The target is an HTH hxlR-type domain-containing protein from Bacillales.

Target sequence: MDVRKEDELCLISIREALEVVRGKWSFLVLSLLSLGPQRFNQMRRNLDNISIKSLTDVLRHLEHYKVINRQVFPTVPVAVEYSLTDKGREYIPVLAQMRKWGENWGEHPQLVDGREHRCSTNRRALKNSPNRQLS

Starting nanobody, numbered sequentially along its chain: QVQLVESGGGLVQPGGSLRLSCAASRSISDFYAVGWYRQAPGKERESVASHVLGILTVYADSVKGRFTISRDNAKNTVYLQMNSLKPEDTAVYYCTTQEDIDSPDSWGQGTQVTVSS

Folding the sequences together gives this model.
Amino acid sequence: MDVRKEDELCLISIREALEVVRGKWSFLVLSLLSLGPQRFNQMRRNLDNISIKSLTDVLRHLEHYKVINRQVFPTVPVAVEYSLTDKGREYIPVLAQMRKWGENWGEHPQLVDGREHRCSTNRRALKNSPNRQLS
Amino acid sequence: QVQLVESGGGLVQPGGSLRLSCAASRSISDFYAVGWYRQAPGKERESVASHVLGILTVYADSVKGRFTISRDNAKNTVYLQMNSLKPEDTAVYYCTTQEDIDSPDSWGQGTQVTVSS
Repeated sequence: MDVRKEDELCLISIREALEVVRGKWSFLVLSLLSLGPQRFNQMRRNLDNISIKSLTDVLRHLEHYKVINRQVFPTVPVAVEYSLTDKGREYIPVLAQMRKWGENWGEHPQLVDGREHRCSTNRRALKNSPNRQLS
Repeated sequence: QVQLVESGGGLVQPGGSLRLSCAASRSISDFYAVGWYRQAPGKERESVASHVLGILTVYADSVKGRFTISRDNAKNTVYLQMNSLKPEDTAVYYCTTQEDIDSPDSWGQGTQVTVSS
């Protein structure tokens, strides 16, 4: 096989990994499901009352990439339970490495209750990066 | 292997507060999850509070709004602030860490919390 074609196929696969975590909620939903199966209303409570639309959209997105599974129970009212697939469980270490990188190198403070905050272990970001963040 | 040492348990009246501490022998930011479990007499261990991937905090419904997990990475310490304590909070509280998904893989010896009139 041509090495350049093989490299192009690998890039496409890596781009899929990036699409899985697109948006704020993908990280949080995957992290929550790593604790075990969750029903829709459980996830809403644990995600600070995420809107129904946002949760529905992110669950559909994650299901499309086959990292979560949806099971419907014939109760009254109907109950829907979500869990990680094998593919989803293998993605969790990727999230852990992204979190670790952000702890060590993230440069963007976040406002909490009107005050600036940074991740608690962000000891290198501002001193080792003389240029402004360009994104 | 990590060693976990809990402290701060004790006897308190209903409505009172306690703060549990858990000193870890390694950096707690290295773990997938850190948290607190409890076990009441005759019951199974149950999750009380978990901090997952450093981005998600989950509480048991029975303690949400009353208990707060926090951590001090510089001291390798995890805390559980317990307010508005009730008799049903009486249990042995365990500090836990988890290096991978599935379930906690390291446990402290536990600290007794008793809420009684």

All structures and binding effects here come from computation, not from measurement.

## Trial 1: I101L

The binder's I101, in CDR3, rests against the target's S34, R89 and I92, so what does I101L do? It brings a predicted gain and becomes the working design. Leucine keeps R89 and I92 and lets go of S34. The two side chains are the same size, so the benefit probably comes from where they branch.

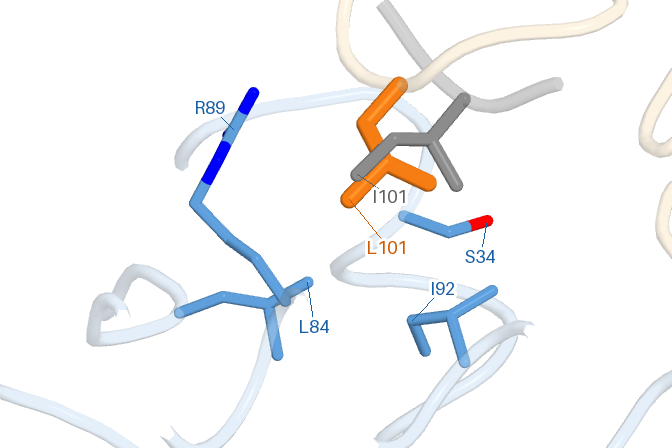
I101L near the target's S34, R89 and I92, with the old side chain gray, the new one orange and target residues blue. Dashes in these pictures mark polar contacts in a single prediction; some don't hold up in repeat predictions, and the text doesn't count them.

## Trial 2: I55V

What if I55V trims the CDR2 residue lying against the target's F27 and L28? The edit is predicted to be advantageous and is kept. Valine still reaches both partners. The binder's L53 now meets target L95, and backbone hydrogen bonding to target R99 passes from the binder's S29 and L53 to its F31. A smaller side chain may let the loops settle differently.

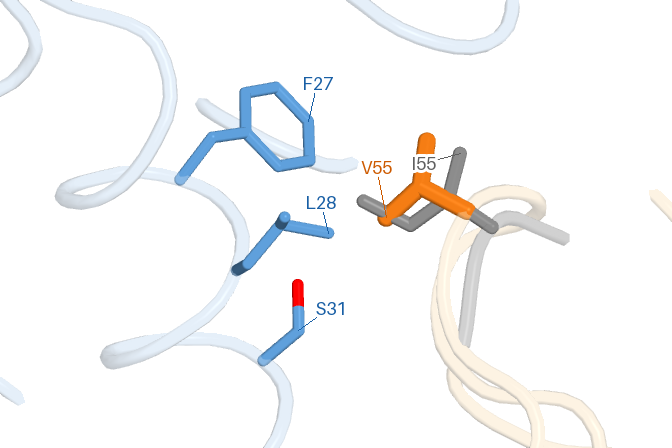
I55V beside the target's F27, L28 and S31.

## Trial 3: V52I and V58F

In CDR2, V52 touches the target's S31 and L35, and V58 also leans on L35. How do V52I and V58F fare together? They bring a large predicted loss and are dropped. The variant cannot be placed reliably on the target. Both edits add bulk near L35, so crowding is plausible, but neither can be blamed alone.

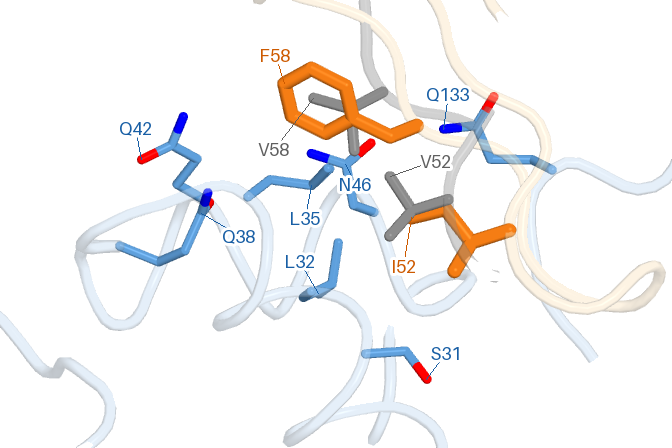
V52I and V58F with the target's S31, L32, L35 and N46.

## Trial 4: A33W and L53D

The binder's A33, in CDR1, only grazes target L35, while L53 in CDR2 sits against target S31, L95 and A96. What comes of A33W with L53D? The pair is far inferior by the score and is discarded, with no trustworthy bound arrangement to inspect. Aspartate would put a charge on a mostly nonpolar patch, and tryptophan may not fit.

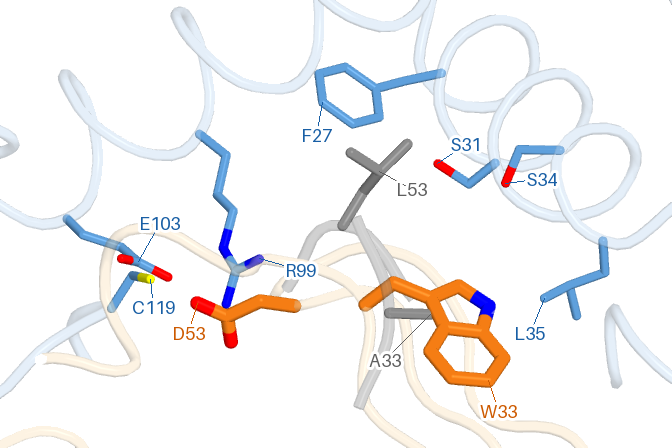
A33W and L53D laid onto the earlier design's pose, near the target's F27, S31, L35 and R99.

## Trial 5: Y32F

CDR1's Y32 currently lies against the target's I92, P93 and A96. What happens when Y32F removes its hydroxyl? The result is a predicted loss, so tyrosine stays. Phenylalanine touches target S34 and I92, leaving P93 and A96. The hydroxyl, which bonds to S34 in the starting design, may help position the ring.

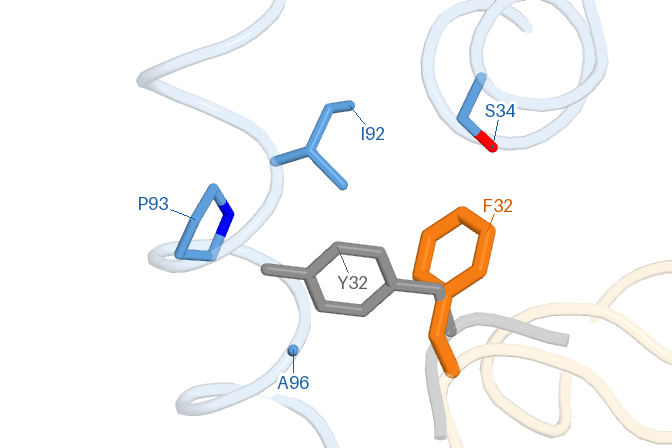
Y32F among the target's S34, I92, P93 and A96.

## Trial 6: L56M

How does L56M play out where CDR2 meets the target's S31 and L32? It is predicted to be severely damaging and is rejected. Methionine touches the same residues, while the binder's L53 trades its contact with target L95 for a backbone hydrogen bond to R99. These shifts hardly explain so large a drop, though leucine's branched shape may fit better than a flexible chain.

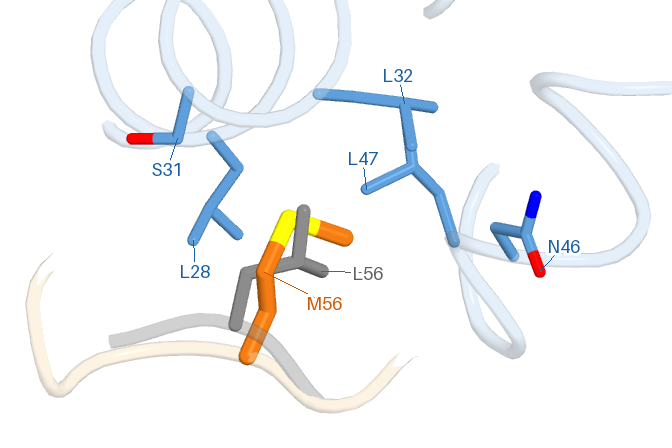
L56M with the target's L28, S31, L32 and L47.

## Trial 7: V34M and D105A

Neither the binder's V34 in CDR1 nor its D105 in CDR3 holds a lasting contact with the target. What do V34M and D105A do? Together they are superior by the score, and both join the working design. The new residues also stay off the target, but the binder's Y32 now hydrogen bonds to the side chain and backbone of target S34. Some contacts disappear, including a backbone bond from binder D102 to that serine. The effect is probably indirect and cannot be assigned to either edit.

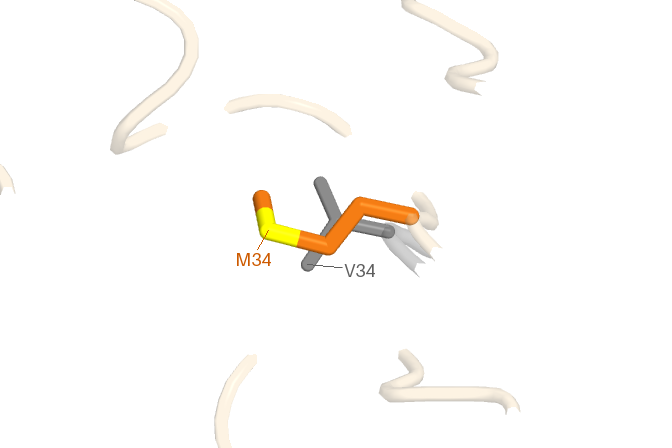
V34M, with no target residue close enough to draw.

## Trial 8: T57S

What does T57S change at a CDR2 position with no consistent target contact? It is predicted to be tolerated, leaving the score about level, and is not adopted. Serine finds no steady partner either, which may explain the indifference, although the binder's D30 gains a backbone hydrogen bond to target R99.

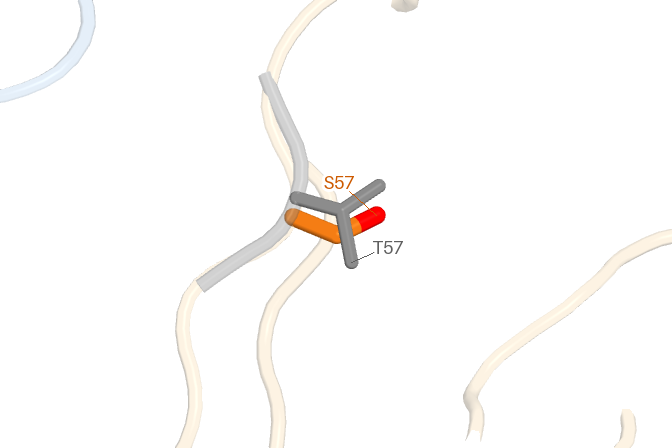
T57S, with no target residue within drawing range.

## Trial 9: S29M and V52R

The backbone of CDR1's S29 hydrogen bonds to target R99, and binder V52 rests on target S31 and L35. Where do S29M and V52R lead? They lead to a large predicted loss, with no dependable placement on the target, and both are set aside. A long, charged arginine seems ill suited to the space beside L35, but S29M may contribute.

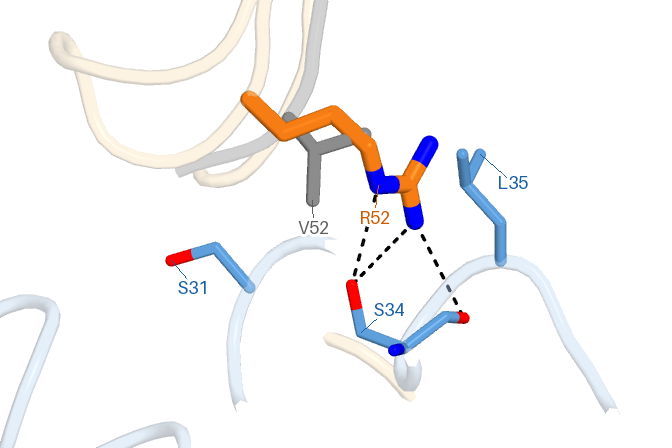
V52R near the target's S31, S34 and L35.

## Trial 10: Y32D and L101Y

The binder's Y32 bonds to target S34 and touches I92, while its L101 lies against target R89 and I92. What about Y32D with L101Y? The combination is predicted to be very damaging and is not kept. Aspartate merely brushes target A96 and R99, the new tyrosine retains only I92, and binder D102 loses its salt bridge to R89. Disrupting both residues around I92 probably loosens this part of the interface.

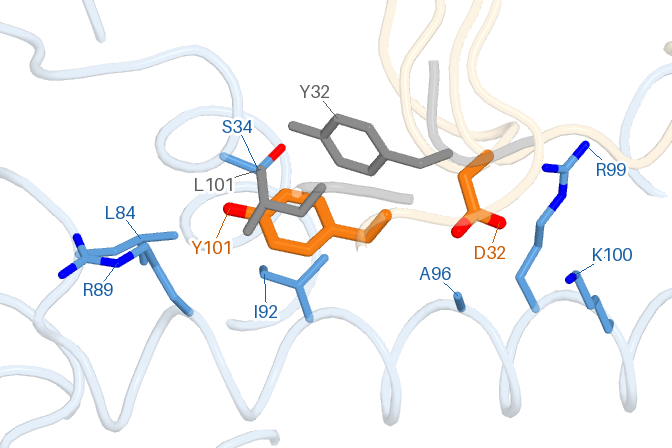
Y32D and L101Y with the target's S34, R89, I92, A96 and R99.

## Trial 11: L53I and D102E

Binder L53 now nestles among target F27, S31, L95 and A96, and CDR3's D102 pairs with target R89. How do L53I and D102E compare? They are inferior by the score, so the working design stands. Isoleucine gives up that packing and makes only a backbone hydrogen bond to target R99, while glutamate loses the salt bridge. Branching and length appear to matter even when the chemistry is conserved.

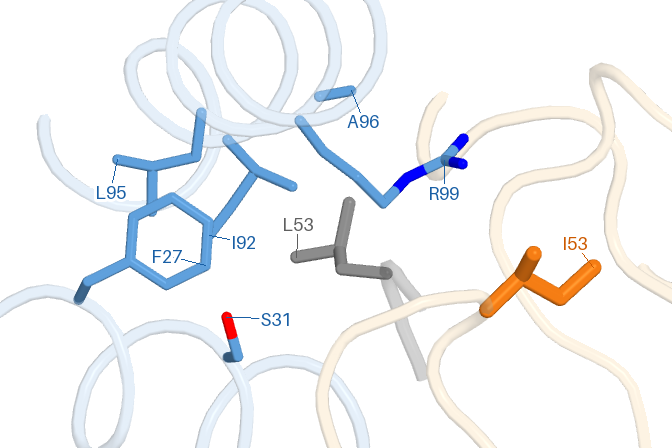
L53I among the target's F27, S31, L95, A96 and R99.

## Trial 12: Y59L

CDR2's Y59 just skims the target's N46, so what follows from Y59L? There is no clear predicted gain or loss, and tyrosine is retained. Leucine skims N46 too, and binder K64 comes near the like-charged target R45. The ring seems to contribute little to this interface.

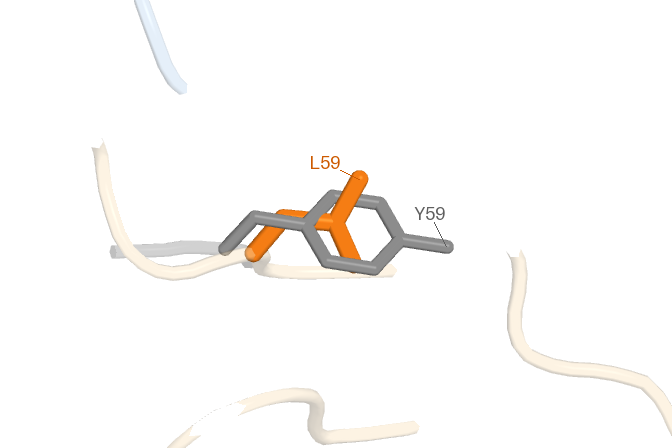
Y59L, with no target residue near enough to show.

## Trial 13: A33L and T57S

In the working design, neither A33 nor T57 touches the target steadily. What happens with A33L and T57S together? They yield a predicted gain, and both are carried forward. Leucine lightly touches target L35, and serine grazes target N46. The binder's L56 also reaches target L47, and its V58 reaches target L32. Since T57S alone is neutral, A33L or the pairing probably helps seat CDR2.

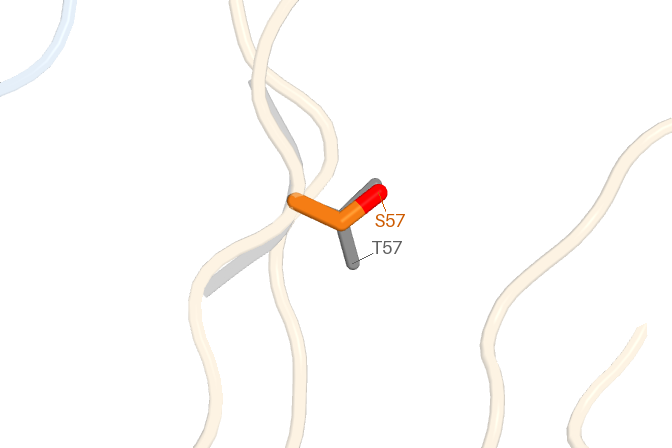
T57S, with no target residue close enough to appear.

## Trial 14: V52F and L53M

Binder V52 contacts target S31 and L35, and its neighbour L53 contacts target F27, S31, L95 and A96. What do V52F and L53M bring? They are far inferior by the score and are dropped. Both keep their partners, with phenylalanine adding target L32 and methionine adding I92. However, binder D30 loses its salt bridge to target K100, and binder Y32 loses I92 and its bond to the S34 backbone. The enlarged CDR2 may be displacing CDR1.

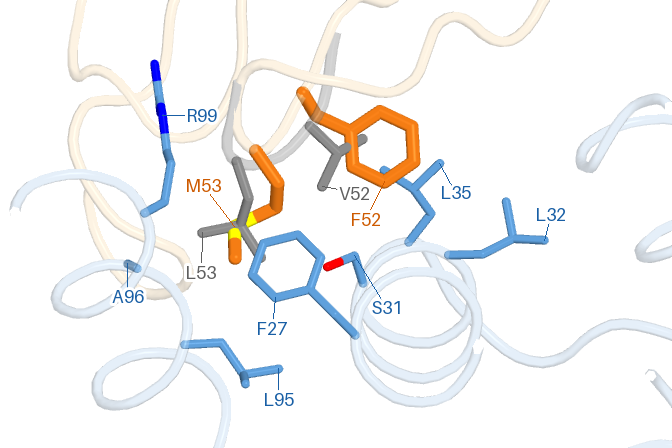
V52F and L53M with the target's F27, S31, L32, L35 and L95.

## Trial 15: F31L and L56F

CDR1's F31 bonds through its backbone to target R99, and binder L56 sits against target S31, L32 and L47. How do F31L and L56F turn out? The pair is predicted to be strongly damaging and is rejected. Binder L31 only grazes R99, though D30 gains a salt bridge to it. F56 leaves target S31 while adding L28 and N46. As with L56M, leucine's shape may be hard to replace, but F31L could share the blame.

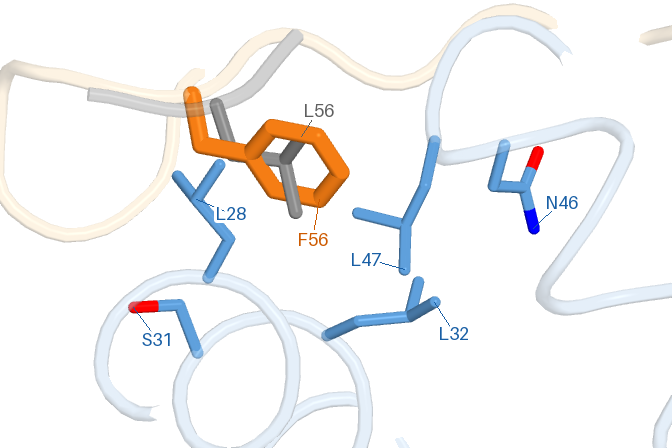
L56F among the target's L28, S31, L32, N46 and L47.

## What this target wants

The best design is the one from trial 13, carrying A33L, V34M, I55V, T57S, I101L and D105A. It is far superior to the start by the score, and its interface is predicted with moderate confidence.

Final sequence: QVQLVESGGGLVQPGGSLRLSCAASRSISDFYLMGWYRQAPGKERESVASHVLGVLSVYADSVKGRFTISRDNAKNTVYLQMNSLKPEDTAVYYCTTQEDLDSPASWGQGTQVTVSS

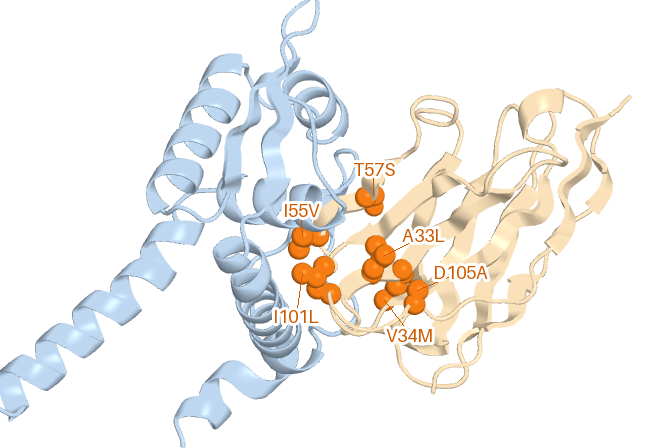
The final complex, with the target pale blue, the binder pale orange and side chains that differ from the start as orange spheres.

The predictions favor compact aliphatic side chains in CDR2 against the target's largely nonpolar helical surface. The binder's V52 and V58 cover target L35, and its V55 covers F27 and L28. Binder L53 spans target F27, S31, L95 and A96, while L56 meets S31, L32 and L47. Beside this patch, the predictions favor leucine at binder position 101, against target R89 and I92, and tyrosine at 32, offering a ring to I92 and hydrogen bonds to S34.

Polar contacts surround this core in the model. The binder's D30, D61 and D102 pair with target K100, R45 and R89 respectively, and the CDR1 backbone bonds to target R99.

The predictions disfavor replacing the binder's Y32 or L56. Every variant that alters V52 or L53 also loses ground, though always alongside a second edit, so added bulk, charge or different branching there looks risky. The predicted gains come from small adjustments to existing contacts and from edits at or beyond the edge of the interface.